# A nanobody against an acidic helical surface of a DUF2202 protein

The site on this DUF2202 domain-containing protein posed a mixed chemical problem. Its helices carried nonpolar side chains, which benefit from burial, alongside carboxylates, which are costly to remove from water without a polar partner.

Target sequence: VKRLLDRYSLPDPRMGEGEFANETLQDLYNDLVAQGSVSVRDALMAGAAIEEIDILDLEEYMAQTDKEDILLVYANLLRGSENHLRAFANNLERQRVEYTPQYLSEEEYRSIMEA

Starting nanobody: EVQLVESGGGLVQPGGSLRLSCAASGYTSGIIVMGWYRQAPGKGREFVAAITRGGGTNYADSVKGRFTISRDNSKNTVYLQMNSLRAEDTAVYYCAADGLGSEFTRYWGQGTQVTVSS

Structure prediction before any mutation:
């Protein structure tokens, strides 16, 4: 459990896992915007997409274990990824861009946004 | 407050097929994953298959290519189509559902017996 948390929590941009998306994605977004490599809009789109992937990955990992303490860790990470997805989508809305999910189904995306 | 009702178990010969069903009722809007586990006598419970609320599917290596998880249009009922059954598939099969509300909860069904025997 602690090792899984450490792997998830490590801010390792060197090729972290999709599993470290909240910090790794934020770092990527900030780096791209700071370097002028992408627009703010494109960075927000990329961040949202990666949070969608993390949500899907966490759901997959949760299904494959019945250990309660591991499940609670995954559930907390999943809530975090959902919060981040909402944050990216809300920032896009301020840019007058309606985000369309790139990986989640429309139904799942809507469910997350309405929570 | 999610109730899961399983059906479809039974006795089947090797190479045969069965379809398990699991109907969820109650507070189903918070369910993010539904799936199947199985437990053979004297063994631990093992993961079989799962389907996420977005439709993604995952399978244990031991059942890939033989079992298919799906769900109905309402998304309240999941199915496990089990083909090419083998003796080692004999187990009690349990439906599970993960609810992500203010507290995370995994709900379990009562189990349905699958027996593969000549």
């Amino acid at each position: 459990v602690k090792r899984l948390l450490d792997r998830y929590s490590l801010p390792d941009p060197r090729m972290g896992e999709g599993e470290f998306a909240n910090e790794t994605l934020q770092d990527l977004y900030n780096d791209l915007v700071a370097q002028g490599s992408v627009s703010v809009r494109d960075a927000l789109m990329a961040g949202a997409a990666i949070e969608e992937i993390d949500i899907l990955d966490l759901e997959e990992y949760m299904a494959q274990t019945d250990k309660e303490d591991i499940l609670l860790v995954y559930a907390n990470l999943l809530r975090g990824s959902e919060n981040h997805l909402r944050a990216f989508a809300n920032n896009l809305e301020r840019q007058r861009v309606e985000y369309t999910p790139q990986y989640l189904s429309e139904e799942e995306y809507r469910s997350i946004m309405e929570a | 407050e999610v109730q899961l009702v399983e059906s479809g178990g039974g006795l089947v010969q090797p190479g045969g097929s069965l379809r398990l069903s699991c109907a969820a009722s109650g507070y189903t809007s918070g369910i993010i994953v539904m799936g199947w586990y199985r437990q053979a006598p004297g063994k631990g419970r093992e993961f079989v298959a799962a389907i996420t609320r977005g439709g993604g599917t995952n399978y244990a290596d031991s059942v890939k290519g033989r079992f298919t998880i799906s769900r109905d249009n309402s998304k309240n009922t999941v199915y496990l189509q089990m083909n090419s059954l083998r003796a080692e598939d004999t187990a009690v099969y349990y439906c599970a559902a993960d609810g992500l509300g203010s507290e995370f909860t995994r709900y379990w069904g009562q189990g349905t017996q699958v027996t593969v025997s000549s």

All structures and binding outcomes here were computed, not measured. Numbering is sequential along each chain, and residues belong to the nanobody unless marked as the target's.

Initially, R53 in CDR2 formed salt bridges with target E59, E82 and E108, while L100 and F104 in CDR3 covered a nonpolar patch around target A75. R106 and framework Y37 hydrogen-bonded to the target backbone. Each mutant was made from, and compared with, the best design so far, called the baseline.

## 1. I32E, R53T, R106Y

These substitutions sharply decreased predicted affinity, and no reliable pose emerged. They removed the R53 salt bridges, replaced the arginine bonded to the backbone of target M62 and T65, and put a charge where I32 had touched target M62. Any of these could have contributed.

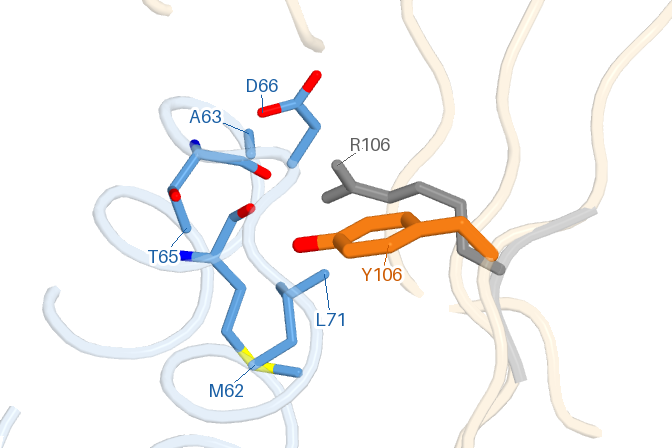
R106Y overlaid on the earlier pose near target M62, T65 and L71, with the old side chain gray, the new one orange and target residues blue. The close-ups each come from a single predicted structure, whose polar contacts are dashed; the description keeps to bonds found in a majority of the models.

## 2. I32L, N58R, G101D

This combination was computed to be strongly unfavorable, and the nanobody could not be placed with confidence. The G101 backbone had hydrogen-bonded to target R79. Aspartate may have restricted that loop, although the other substitutions could not be excluded.

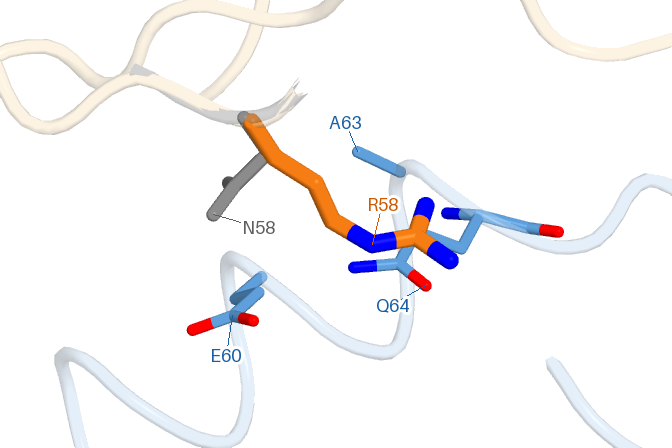
N58R overlaid on the earlier pose near target E60 and Q64.

## 3. V33I, L100I, F104V

Predicted affinity increased with these substitutions, which entered the baseline. In CDR1, V33 had contacted target A63, and the longer I33 also reached target E59 and M62. I100 lay against target M62 and A75, and V104 against target L72 and A75, while I32 drew back from target M62. The β-branched residues may collectively have fitted the helices better.

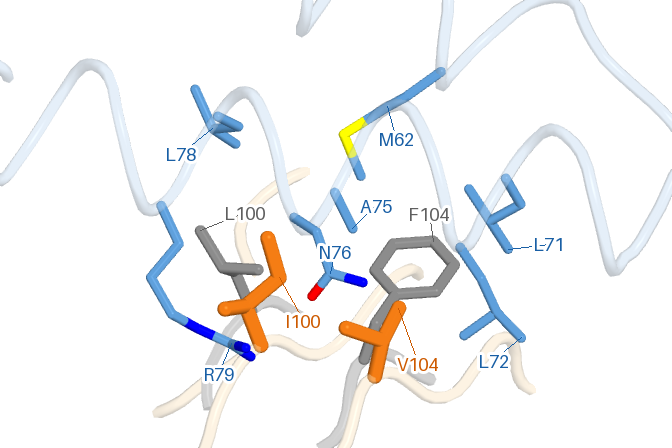
F104V and L100I beside target M62, L72, A75 and L78.

## 4. S102Y, R106Y

The paired CDR3 tyrosines were predicted to impair binding severely, leaving no dependable pose. S102 had only grazed target R79, so R106 seemed the likelier loss: tyrosine cannot reproduce the hydrogen-bond donors that arginine offers to backbone carbonyls.

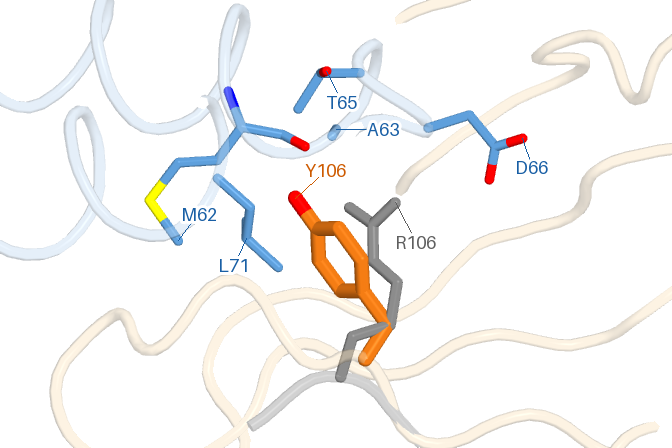
R106Y overlaid on the earlier pose near target M62, T65 and L71.

## 5. I33V, A50N, G54R

This mutant underperformed badly in silico, and its binding mode was unresolved. Valine shortened a side chain that had spanned target E59, M62 and A63. The larger CDR2 residues may also have crowded target A63, S105 or E108.

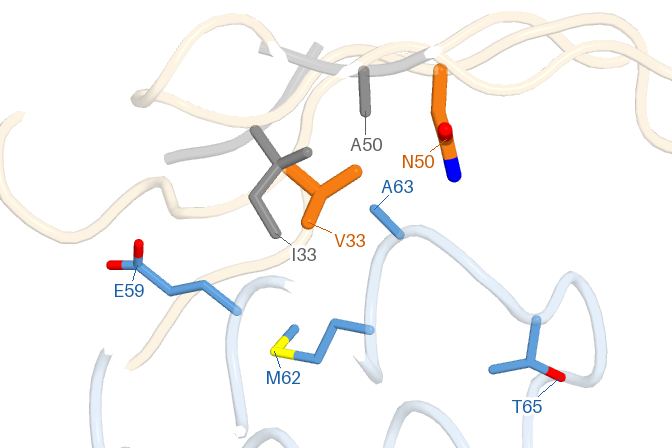
I33V and A50N beside target E59, M62 and A63.

## 6. I32V, I100L, V104F

Shortening I32 and restoring the original CDR3 residues decreased predicted affinity. V32 remained peripheral, L100 contacted target A75 and L78, and F104 covered target M62, L71 and A75. However, Y37 lost its packing and backbone hydrogen bond with target T65, suggesting a cost elsewhere in the interface.

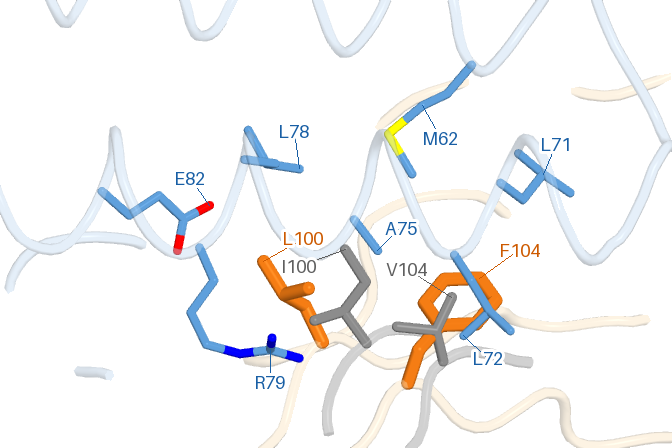
V104F and I100L beside target M62, L71, A75 and L78.

## 7. N58T, I100G

This pair was predicted to stabilize the complex and was carried forward. In CDR2, T58 kept the contact with target E60 and added target Q64, while framework R45 gained a salt bridge to target D66. G100 made no persistent contact, and V104 lost target L72. Giving up CDR3 packing may have let the rest of the nanobody settle better.

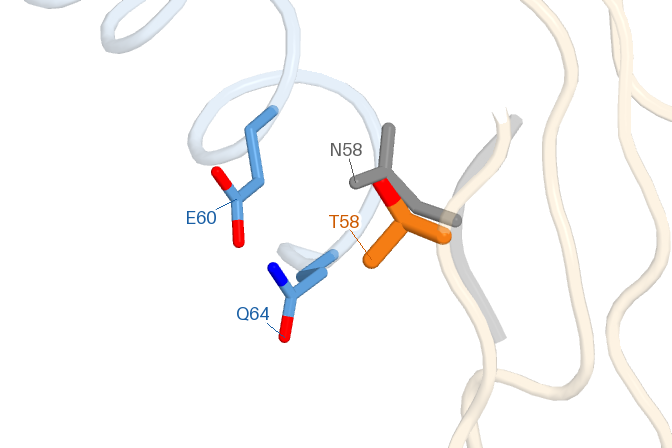
N58T beside target E60 and Q64.

## 8. T52N, D98L, S102P

Together, these substitutions were computed to be unfavorable. Each made a new interaction: N52 hydrogen-bonded to target E59, L98 rested on target M62 and L71, and the P102 backbone bonded to target R79. Yet I33 lost target M62 and T58 lost target E60, so the additions may have displaced more useful contacts.

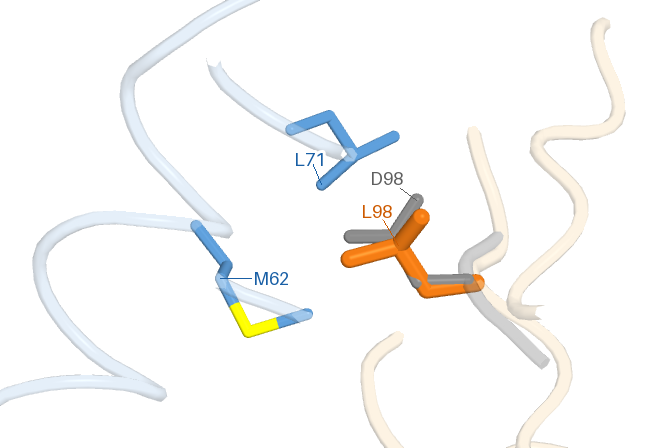
D98L beside target M62 and L71.

## 9. G30R, T52N, T105V

This mutant outperformed the baseline in silico and replaced it. Where T52 had simply rested against target E59, the N52 amide formed a hydrogen bond, a suitable pairing for an acidic residue. Neither R30 in CDR1 nor V105 in CDR3 touched the target steadily, and G101 lost its bond to target R79. N52 offered the most visible explanation, but its effect was not isolated.

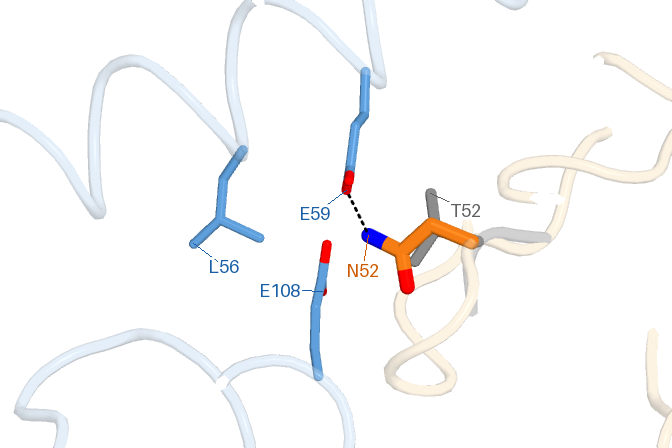
T52N beside target L56, E59 and E108.

## 10. G100L, V104L

Introducing both leucines was predicted to destabilize the complex greatly, with no trustworthy pose. G100 had made no steady contact, and V104 had touched target A75. The added bulk or lost glycine flexibility may have disturbed CDR3.

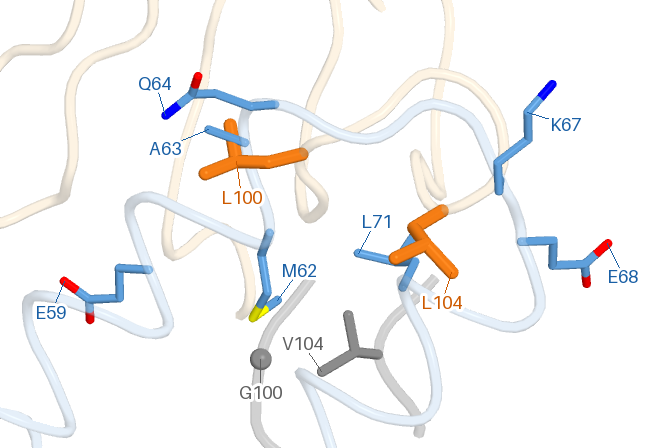
V104L and G100L overlaid on the earlier pose near target M62, A63 and L71.

## 11. I33Y, N52G, T58L

Predicted affinity fell steeply with these changes, and the orientation was uncertain. Glycine removed the amide bonded to target E59, and leucine replaced a small polar contact with target E60 and Q64. Tyrosine may also have been too large for the I33 site.

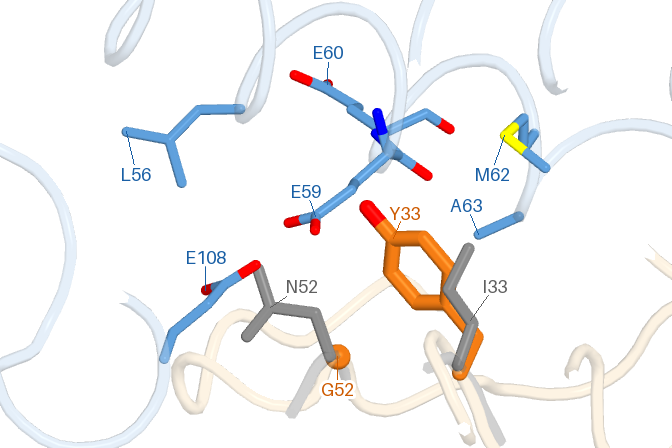
I33Y and N52G beside target E59, M62 and A63.

## 12. G54S, D98L

These substitutions were predicted to impair binding. S54 gained hydrogen bonds to target S105 and E108, and L98 contacted target M62 and L71. Meanwhile, R53 exchanged its salt bridges with target E59 and E82 for a hydrogen bond to target S111, probably a poor trade. As in mutant 8, L98 coincided with I33 losing target M62.

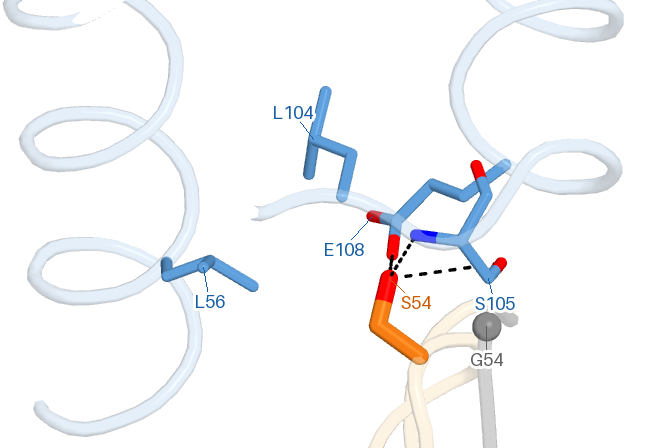
G54S beside target L104, S105 and E108.

## 13. G54S, G100L, V104L

This set was computed to be highly unfavorable. S54 again bonded to target S105 and E108, L100 reached target L78, and L104 added target M62 and L71. These richer contacts did not explain the result.

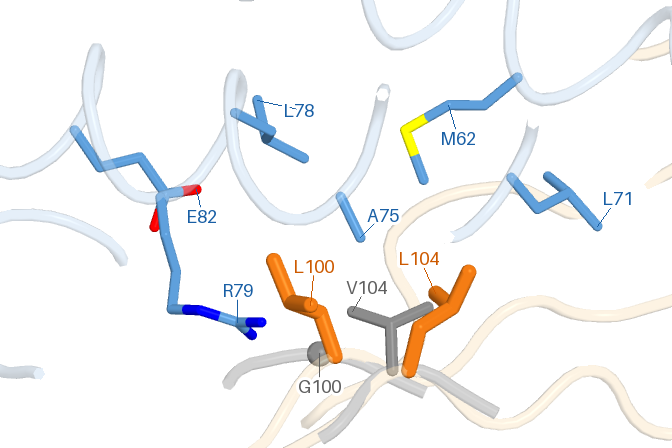
V104L and G100L beside target M62, L71, A75 and L78.

## 14. N52T, G54R, G100L

A large decrease in predicted affinity followed these substitutions, and no convincing pose was found. The amide bonded to target E59 was gone, and both glycines had become bulky residues. As in mutant 5, placing R54 near target acids did not suffice.

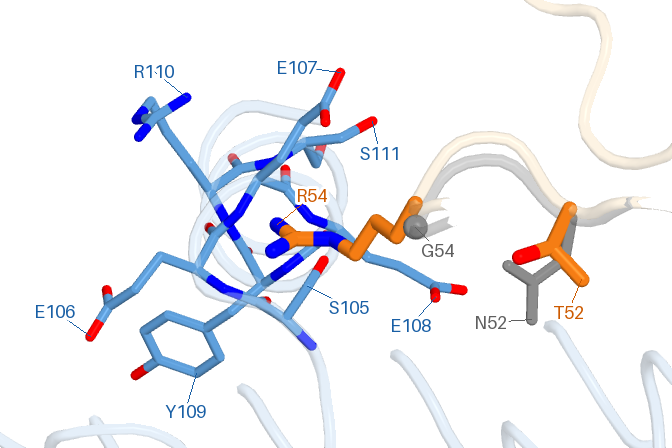
N52T and G54R overlaid on the earlier pose near target S105, E107 and E108.

## 15. A50R, R53E, S102K

These charge changes were predicted to destabilize the complex severely, leaving its geometry undefined. R53E put a carboxylate at the position that had engaged target E59, E82 and E108, making repulsion plausible. R50 near target A63 and K102 near target R79 may have added crowding or further repulsion.

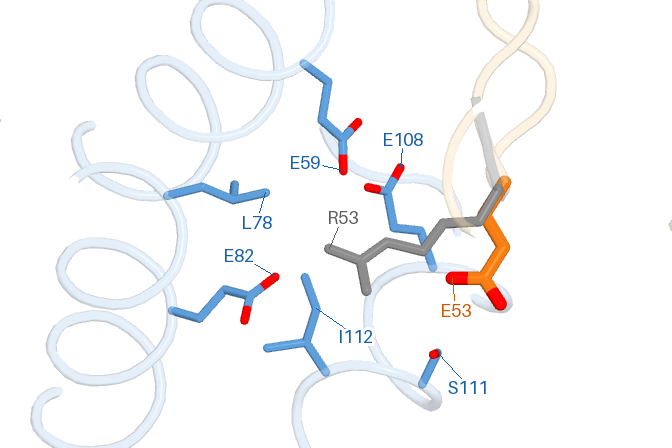
R53E overlaid on the earlier pose near target E59, E82 and E108.

## 16. I32L, N52S, R106Y

This mutant underperformed by a wide margin in silico and adopted a different pose. L32 contacted target A75 and L78, but S52 lacked the bond to target E59, and Y106 merely brushed target L72. Losing the polar anchors may have allowed the reorientation.

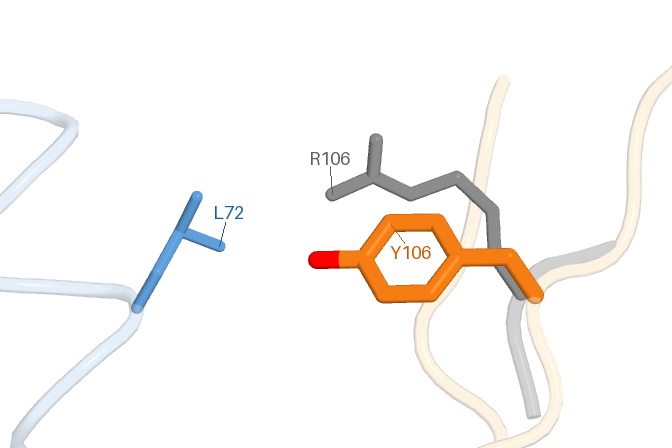
R106Y near target L72, with the old binder overlaid on the new pose.

## 17. G54S, G100L

Replacing both glycines was predicted to impair binding greatly, and no reliable pose resulted. Neither had made substantial target contact, so their value may have lain in small size or backbone freedom.

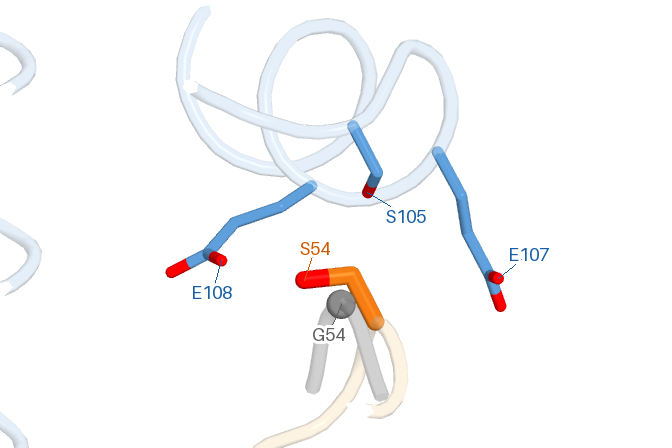
G54S overlaid on the earlier pose near target S105, E107 and E108.

## What the predictions favored

The best design was mutant 9, which differed from the start by G30R, V33I, T52N, N58T, L100G, F104V and T105V. It far outperformed the starting nanobody in silico, although its modeled interface carried only moderate confidence.

Final sequence: EVQLVESGGGLVQPGGSLRLSCAASGYTSRIIIMGWYRQAPGKGREFVAAINRGGGTTYADSVKGRFTISRDNSKNTVYLQMNSLRAEDTAVYYCAADGGGSEVVRYWGQGTQVTVSS

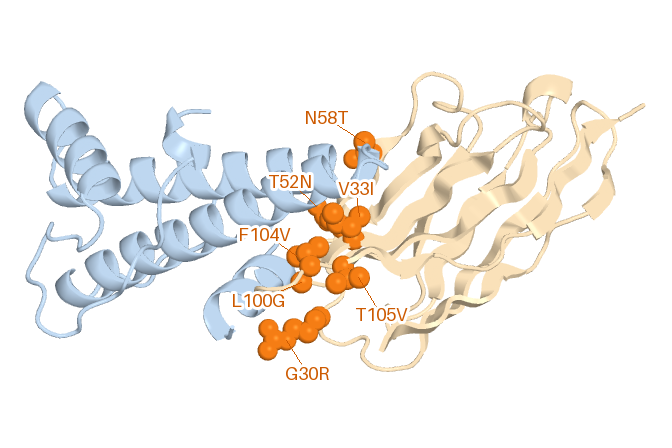
The final complex, with the target pale blue, the binder pale orange and side chains differing from the start as orange spheres.

The predictions favored precisely placed cations and hydrogen-bond donors. R53 engaged target E59, E82 and E108, with the N52 amide also bonding to target E59. R106 bonded to the backbone of target M62 and T65, and Y37 to that of target A63 and T65. Framework R45 and K75 paired with target D66 and E107, respectively, although the framework was never varied.

At the varied packing sites, the models preferred compact, β-branched side chains: I33 against target E59, M62 and A63, T58 against target E60 and Q64, and V104 against target A75. Framework F47 supplied aromatic cover for target A63 and Q64.

The predictions disfavored mutants that replaced R53 or R106, enlarged G54, put leucine at 98 or restored it at 100. Because substitutions always came in groups, each preference remained an inference. Overall, the models favored preserving the polar anchors and keeping positions 54 and 100 small over adding further contacts.